The surface this antibody Fv covers is a patchwork of helices, strands and loops, with acidic side chains set among aromatic and aliphatic ones. It belongs to a nucleotidyltransferase family protein from an unclassified Oleiphilus, and the sequence used may be just one domain. Every structure here is predicted, and every verdict on binding is computed from those models rather than measured.

The target: MPVRPTFKGQPFGLSPDYVQVIAGIVYAVPSVEKAVIFGSRVKGNFHKGSDVDIALYGDLDYSTVSHIQYQLNEETKIPLFFDVVAYSLLENDALKEHIDRVGQLVPGQNS

The starting binder: VH: EVQLLESGGDLIQPGGSLRLSCAASGVDIGLYSMSWVRQAPGKGLEWVSIILKDGLLFYADSVKGRFTISRDNSKNTLYLQMHSLRAEDTAVYYCARQLSMRGVEVWGKGTTVTVSS VL: DIVMTQSPSFLSASVGDRVTITCRASQGIYRYLAWYQQKPGKAPKLLIQAAEILESGVPSRFSGSGSGTEFTLTISSLQPEDFATYYCQQSRNFPFTFGQGTKVEIK

Binder residues carry a VH or VL label and are numbered sequentially along each chain, without a standard antibody scheme. Unlabelled residues belong to the target. Each mutant is made from the running best and compared with it.

Q: VH Ser33, in CDR-H1, has no steady contact with the target. Is VH S33H worth making?

A: Probably, yes: a gain in binding is predicted. The histidine lies against Asp83, on a target strand, and hydrogen-bonds to it, while framework residue VH Asn73 gains a hydrogen bond to Asn92. The imidazole seems to reach a carboxylate that serine is too short to engage. This mutant becomes the running best.

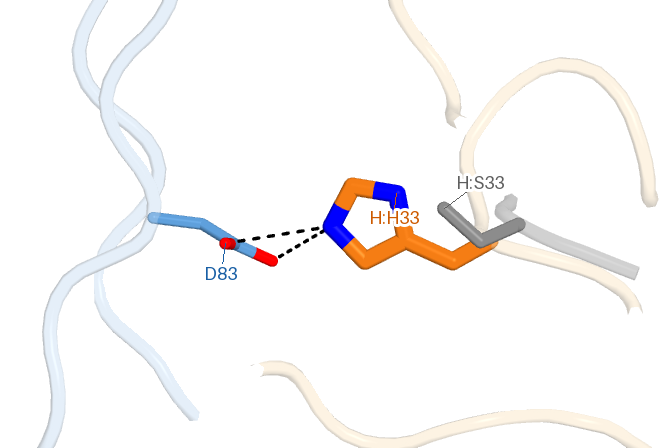
VH S33H beside Asp83, with the old side chain in gray, the new one in orange and the target in blue. Each close-up shows one of several predicted models, with close polar atoms joined by dashes; the text follows the consensus of the predictions, so the two can differ.

Q: VH Lys53, in CDR-H2, forms salt bridges with Asp53 and Asp83, rests against Asp83, Val85 and Leu95, and makes a backbone hydrogen bond to Asn92. Does the VH K53Y mutant hold the target more tightly?

A: Seemingly not; its predicted grip loosens sharply. The model cannot place this binder with confidence, so there are no new contacts to read. A bulky, neutral ring is presumably a poor substitute for a flexible cation between aspartates. The lysine stays.

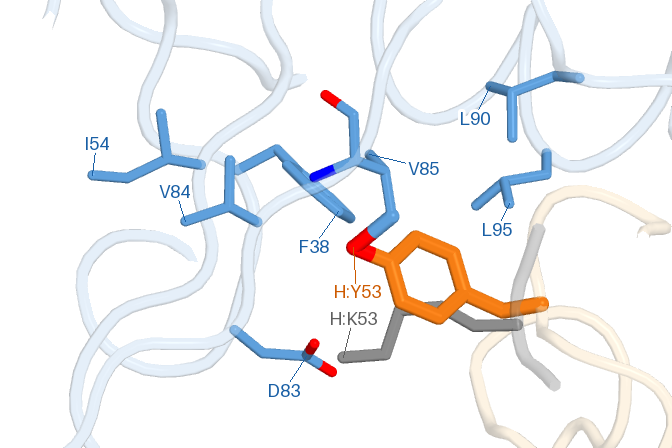
VH K53Y among target residues including Phe38, Asp83, Val85 and Leu95.

Q: VH His33 touches Asp83 and hydrogen-bonds to it. Is VH H33N likely to harm binding?

A: Yes, it is predicted to be harmful. Asparagine, like the original serine, finds no lasting partner. Although it can donate hydrogen bonds, it probably lacks the reach or shape needed here, so we keep histidine.

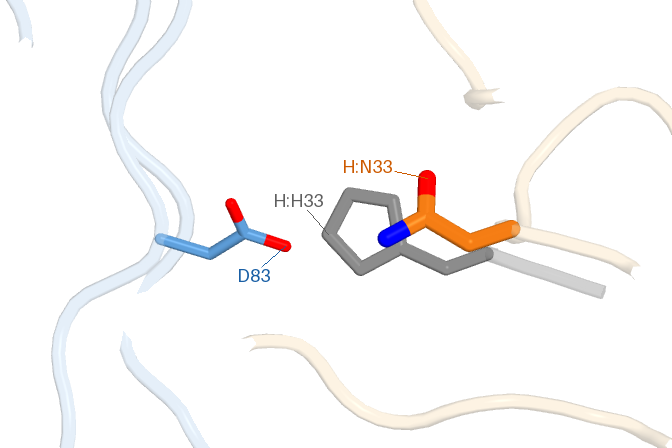
VH H33N with Asp83.

Q: VH Leu56, in CDR-H2, leans on Tyr62 of a target helix. Is the VH L56R mutant predicted to be the better binder?

A: Yes, it is predicted to be better, and it becomes the running best. Arginine meets the same Tyr62, so the contacts alone do not explain the gain. Its flat, charged guanidinium may suit the aromatic ring, and the acidic surroundings, better than leucine does.

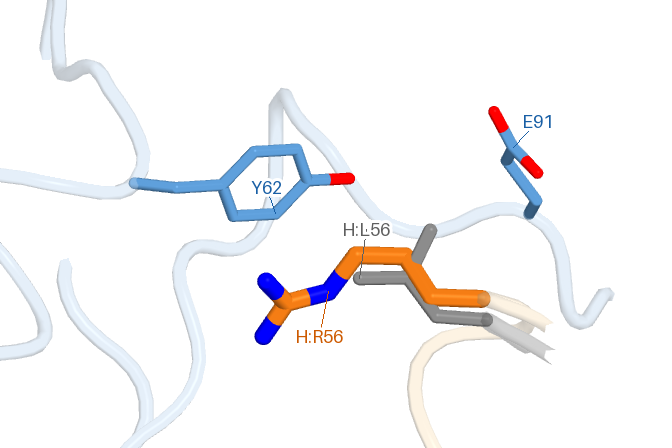
VH L56R with Tyr62 and Glu91.

Q: Back to VH Lys53, which bridges to Asp53 and Asp83, touches Val85 and Leu95, and bonds to Asn92 through backbone. Would VH K53S be worthwhile?

A: Probably not; binding is predicted to fall steeply. Serine retains only the backbone hydrogen bond to Asn92. With a small residue faring badly as well as a large one, the site appears to need what lysine supplies: a positive tip on a long hydrocarbon stem. The running best stands.

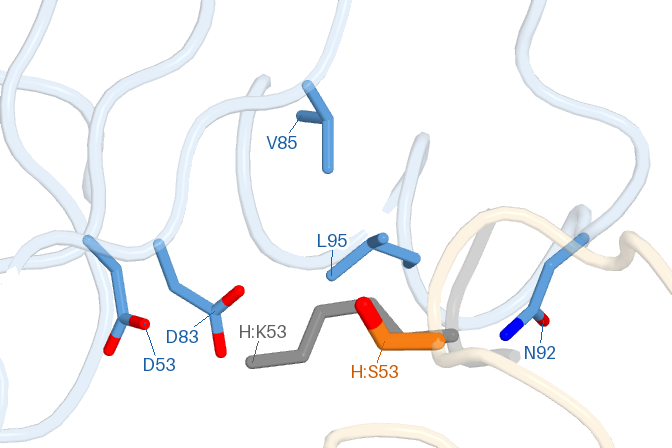
VH K53S with Asp53, Asp83, Val85, Asn92 and Leu95.

Q: VH Tyr32, in CDR-H1, makes no consistent target contact, while VL Tyr30, in CDR-L1, currently sits against Glu74. Does the double mutant VH Y32D/VL Y30L grip more tightly?

A: Seemingly yes, the models predict a firmer hold. VL Leu30 settles against Tyr70, and VH Asp32 still has no steady partner. Elsewhere, VH Ser100 comes into contact with Asp83, and VH Asn73 leaves Ala94. Leucine against an aromatic ring is a plausible hydrophobic fit, but neither substitution is tested alone, so neither can claim the credit. Both go into the running best.

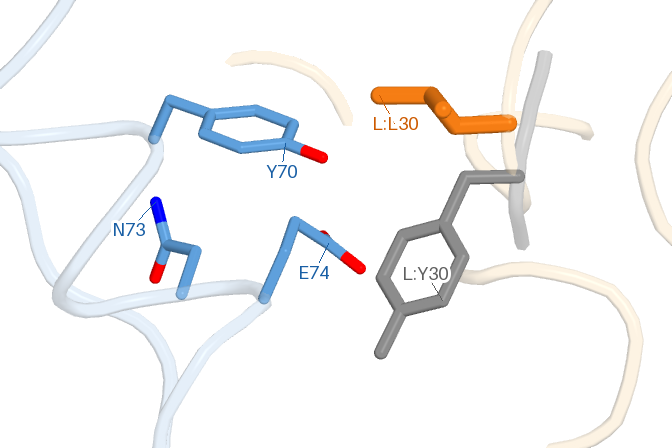
VL Y30L with Tyr70, Asn73 and Glu74.

Q: VH Arg56 lies against Tyr62. Is VH R56K likely to hurt binding?

A: Yes, the prediction is weaker binding. Lysine still touches Tyr62, while at Asp83, VH His33 gains close contact and VH Ser100 loses it. Since the charge is unchanged, charge alone seems insufficient; arginine's broad guanidinium may be what the ring prefers. Arginine remains.

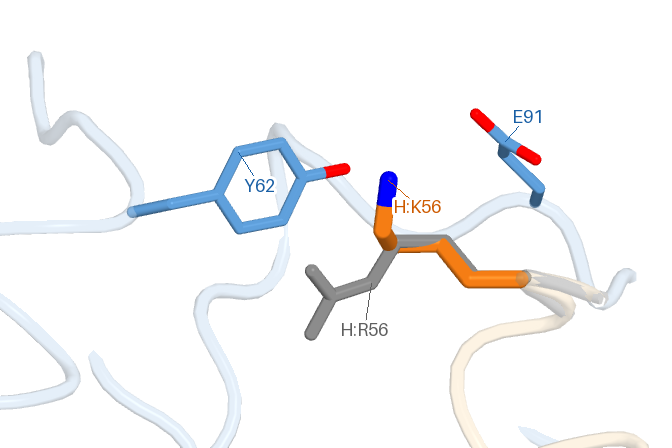
VH R56K with Tyr62 and Glu91.

Q: VL Ala50, in CDR-L2, touches Phe81 on a target strand. Does VL A50Y make a better binder in the models?

A: No, the two are predicted to be comparable. Tyrosine keeps the Phe81 contact and adds a hydrogen bond to Glu74, but VL Arg31 loses its links to Asn73, Glu74 and Phe81. This looks like a trade, with one side chain displacing another from the same partners. We stay with alanine.

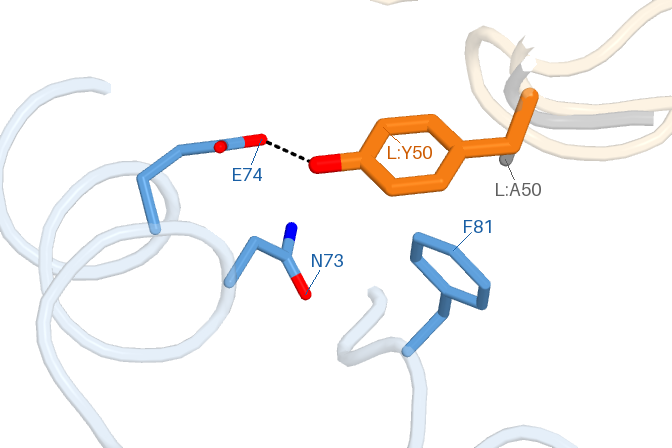
VL A50Y with Asn73, Glu74 and Phe81.

Q: VH Asp54, in CDR-H2, shares a backbone-to-backbone hydrogen bond with Glu91 in a target loop. Is there anything to gain from VH D54L?

A: Probably not; a large drop in binding is predicted. Leucine keeps that bond and adds a backbone bond to Asn92, although VH Ser100 slips off Asp83. These contacts hardly account for such a drop. Aspartate may help shape its own loop in a way leucine cannot, and it is retained.

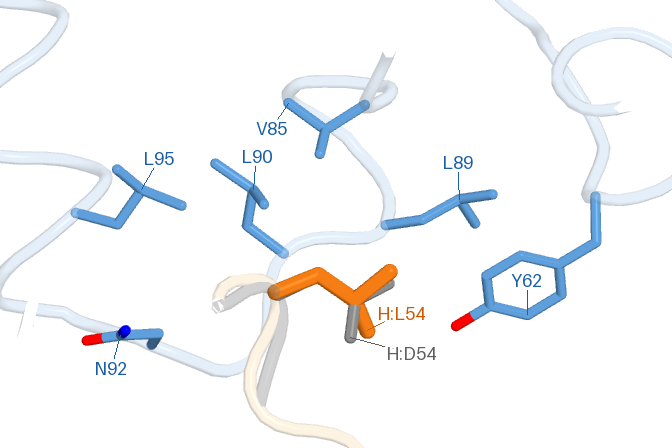
VH D54L with Tyr62, Val85, Leu89, Leu90, Asn92 and Leu95.

Q: VL Arg31, in CDR-L1, forms a salt bridge with Glu74, hydrogen-bonds to the backbone of Asn73, and lies along Glu74 and Phe81. Does VL R31L tighten the hold?

A: Seemingly not; the modelled grip loosens. Leucine makes no stable contact, and neighbouring VL Tyr32 no longer rests against Glu74. A shorter, nonpolar side chain cannot replace the salt bridge or the hydrogen bond, which likely explains the loss. The running best keeps its arginine.

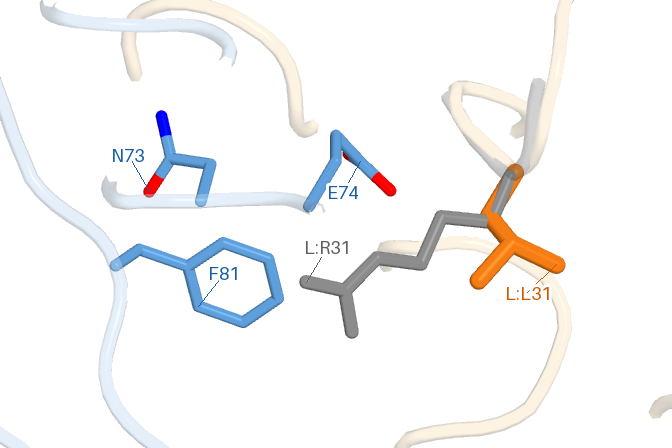
VL R31L with Asn73, Glu74 and Phe81.

Q: VH Arg102, in CDR-H3, pairs with Asp51 and touches Phe81, which VL Ala50 also meets. Is VH R102S/VL A50L likely to be harmful?

A: Yes, it is predicted to be very harmful. VH Ser102 has no steady hold on the target. VL Leu50 stays on Phe81 and VH Ser100 joins it, but VL Arg31 and VL Ile53 lose that ring. The missing salt bridge is a natural suspect, as is crowding by leucine, and this mutant cannot separate the two. Neither substitution is kept.

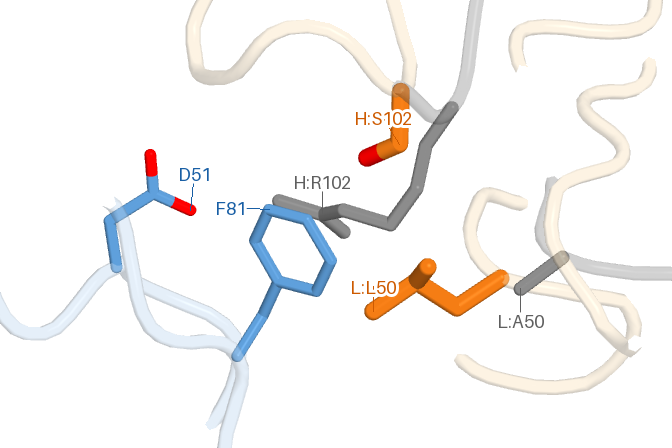
VH R102S/VL A50L with Asp51 and Phe81.

Q: VH Gly30, in CDR-H1, makes a backbone hydrogen bond to Asn92, and VH Gln98, in CDR-H3, has no regular target partner. Is VH G30A/VH Q98V predicted to be the better binder?

A: No, it is predicted to bind about as well. Alanine preserves the backbone bond, and valine is no more engaged than glutamine. The pair seems to be tolerated because it leaves the contacts intact. The running best is unchanged.

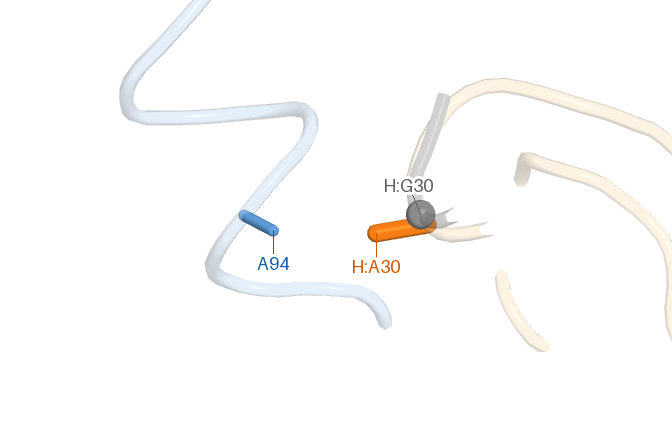
VH G30A with Ala94.

Q: VH Ser100, in CDR-H3, sits against Asp83. Is VH S100L worth a try?

A: Not for binding; no real change is expected. Leucine only grazes Asp83, while VH Met101 picks up a contact with Asn73. Either these shifts offset each other or the serine contact matters little. Serine stays in place.

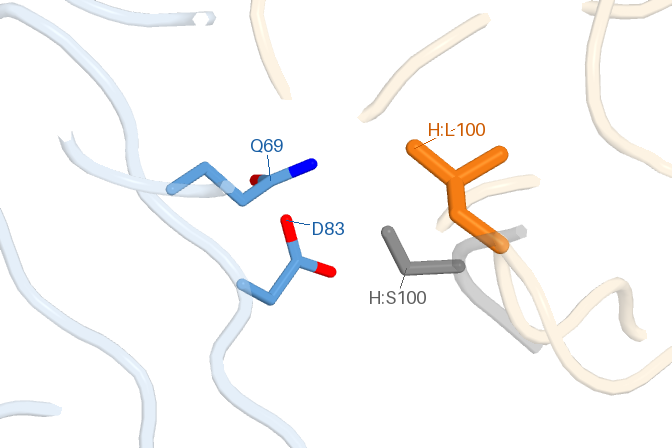
VH S100L with Gln69 and Asp83.

Q: VL Tyr32, in CDR-L1, lies against Glu74 and hydrogen-bonds to it. Does the VL Y32L mutant hold on more firmly?

A: Seemingly not; its grip is predicted to weaken. Leucine has no persistent contact with the target. It lacks both the ring's reach and the hydroxyl, which probably leaves Glu74 less well partnered. We retain tyrosine.

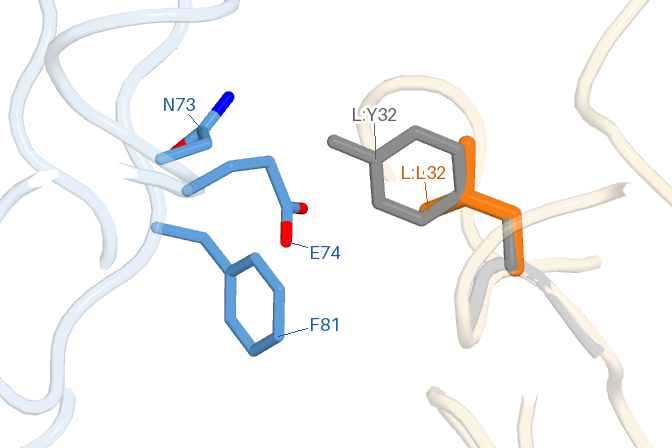
VL Y32L with Asn73, Glu74 and Phe81.

Q: Return to VH Asp54 and its backbone bond with Glu91. Is VH D54N likely to harm binding?

A: Yes, harm is predicted, though less than with leucine. The backbone bond survives, and VH Ser100 again leaves Asp83, a contact that seemed dispensable in VH S100L. The contacts therefore offer little explanation. Asparagine keeps aspartate's shape without its charge, which suggests that both matter, perhaps for holding the loop in position. Aspartate is kept.

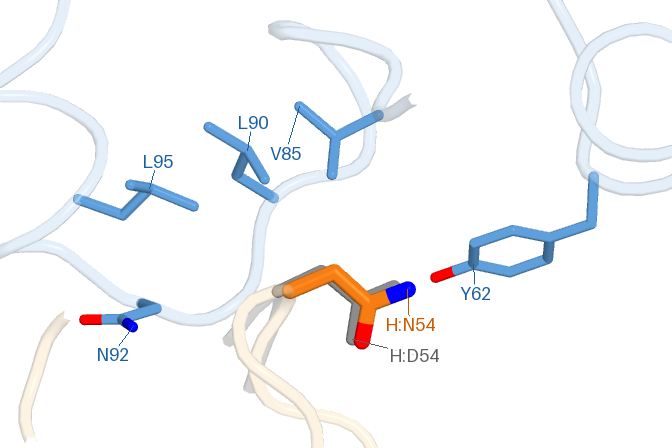
VH D54N with Tyr62, Val85, Leu90, Asn92 and Leu95.

The best design overall carries VH Y32D/S33H/L56R and VL Y30L. It is predicted to bind far better than the starting design, and its interface is modelled with confidence.

Its sequence: VH: EVQLLESGGDLIQPGGSLRLSCAASGVDIGLDHMSWVRQAPGKGLEWVSIILKDGRLFYADSVKGRFTISRDNSKNTLYLQMHSLRAEDTAVYYCARQLSMRGVEVWGKGTTVTVSS VL: DIVMTQSPSFLSASVGDRVTITCRASQGILRYLAWYQQKPGKAPKLLIQAAEILESGVPSRFSGSGSGTEFTLTISSLQPEDFATYYCQQSRNFPFTFGQGTKVEIK

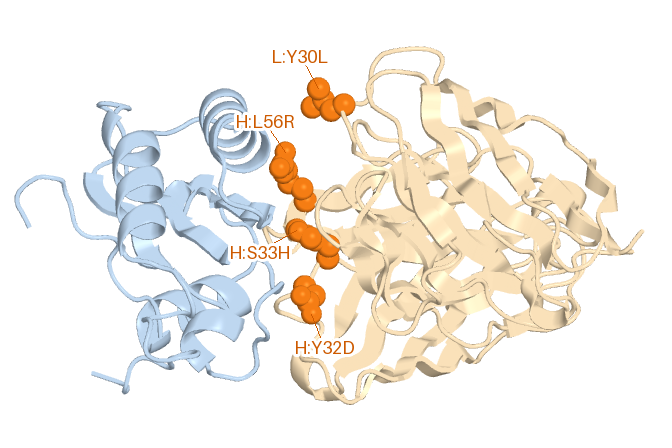
The whole final complex, with the target in pale blue, the binder in pale orange and the side chains that differ from the start as orange spheres.

So what does this target want? The predictions favor long cations and hydrogen-bond donors aimed at its carboxylates. VH Lys53 is central, reaching Asp53 and Asp83 while lying along Val85 and Leu95, and VH His33 adds a hydrogen bond to Asp83. Glu74 is served by VL Arg31 and VL Tyr32. VH Arg102 pairs with Asp51, although its contribution is never isolated.

At the target's aromatic rings, the predictions favor arginine at VH 56 against Tyr62, and a small alanine suffices at VL 50 beside Phe81. VL Leu30, against Tyr70, is supported only together with VH Asp32. Aspartate is preferred at VH 54, even though its visible contact is through backbone.

The models argue against removing the charge at VH 53 or VH 54, shortening VH His33, exchanging VH Arg56 for lysine, and putting leucine where the VL side chains bond to Glu74. They also give no reward for added bulk that merely trades one contact for another.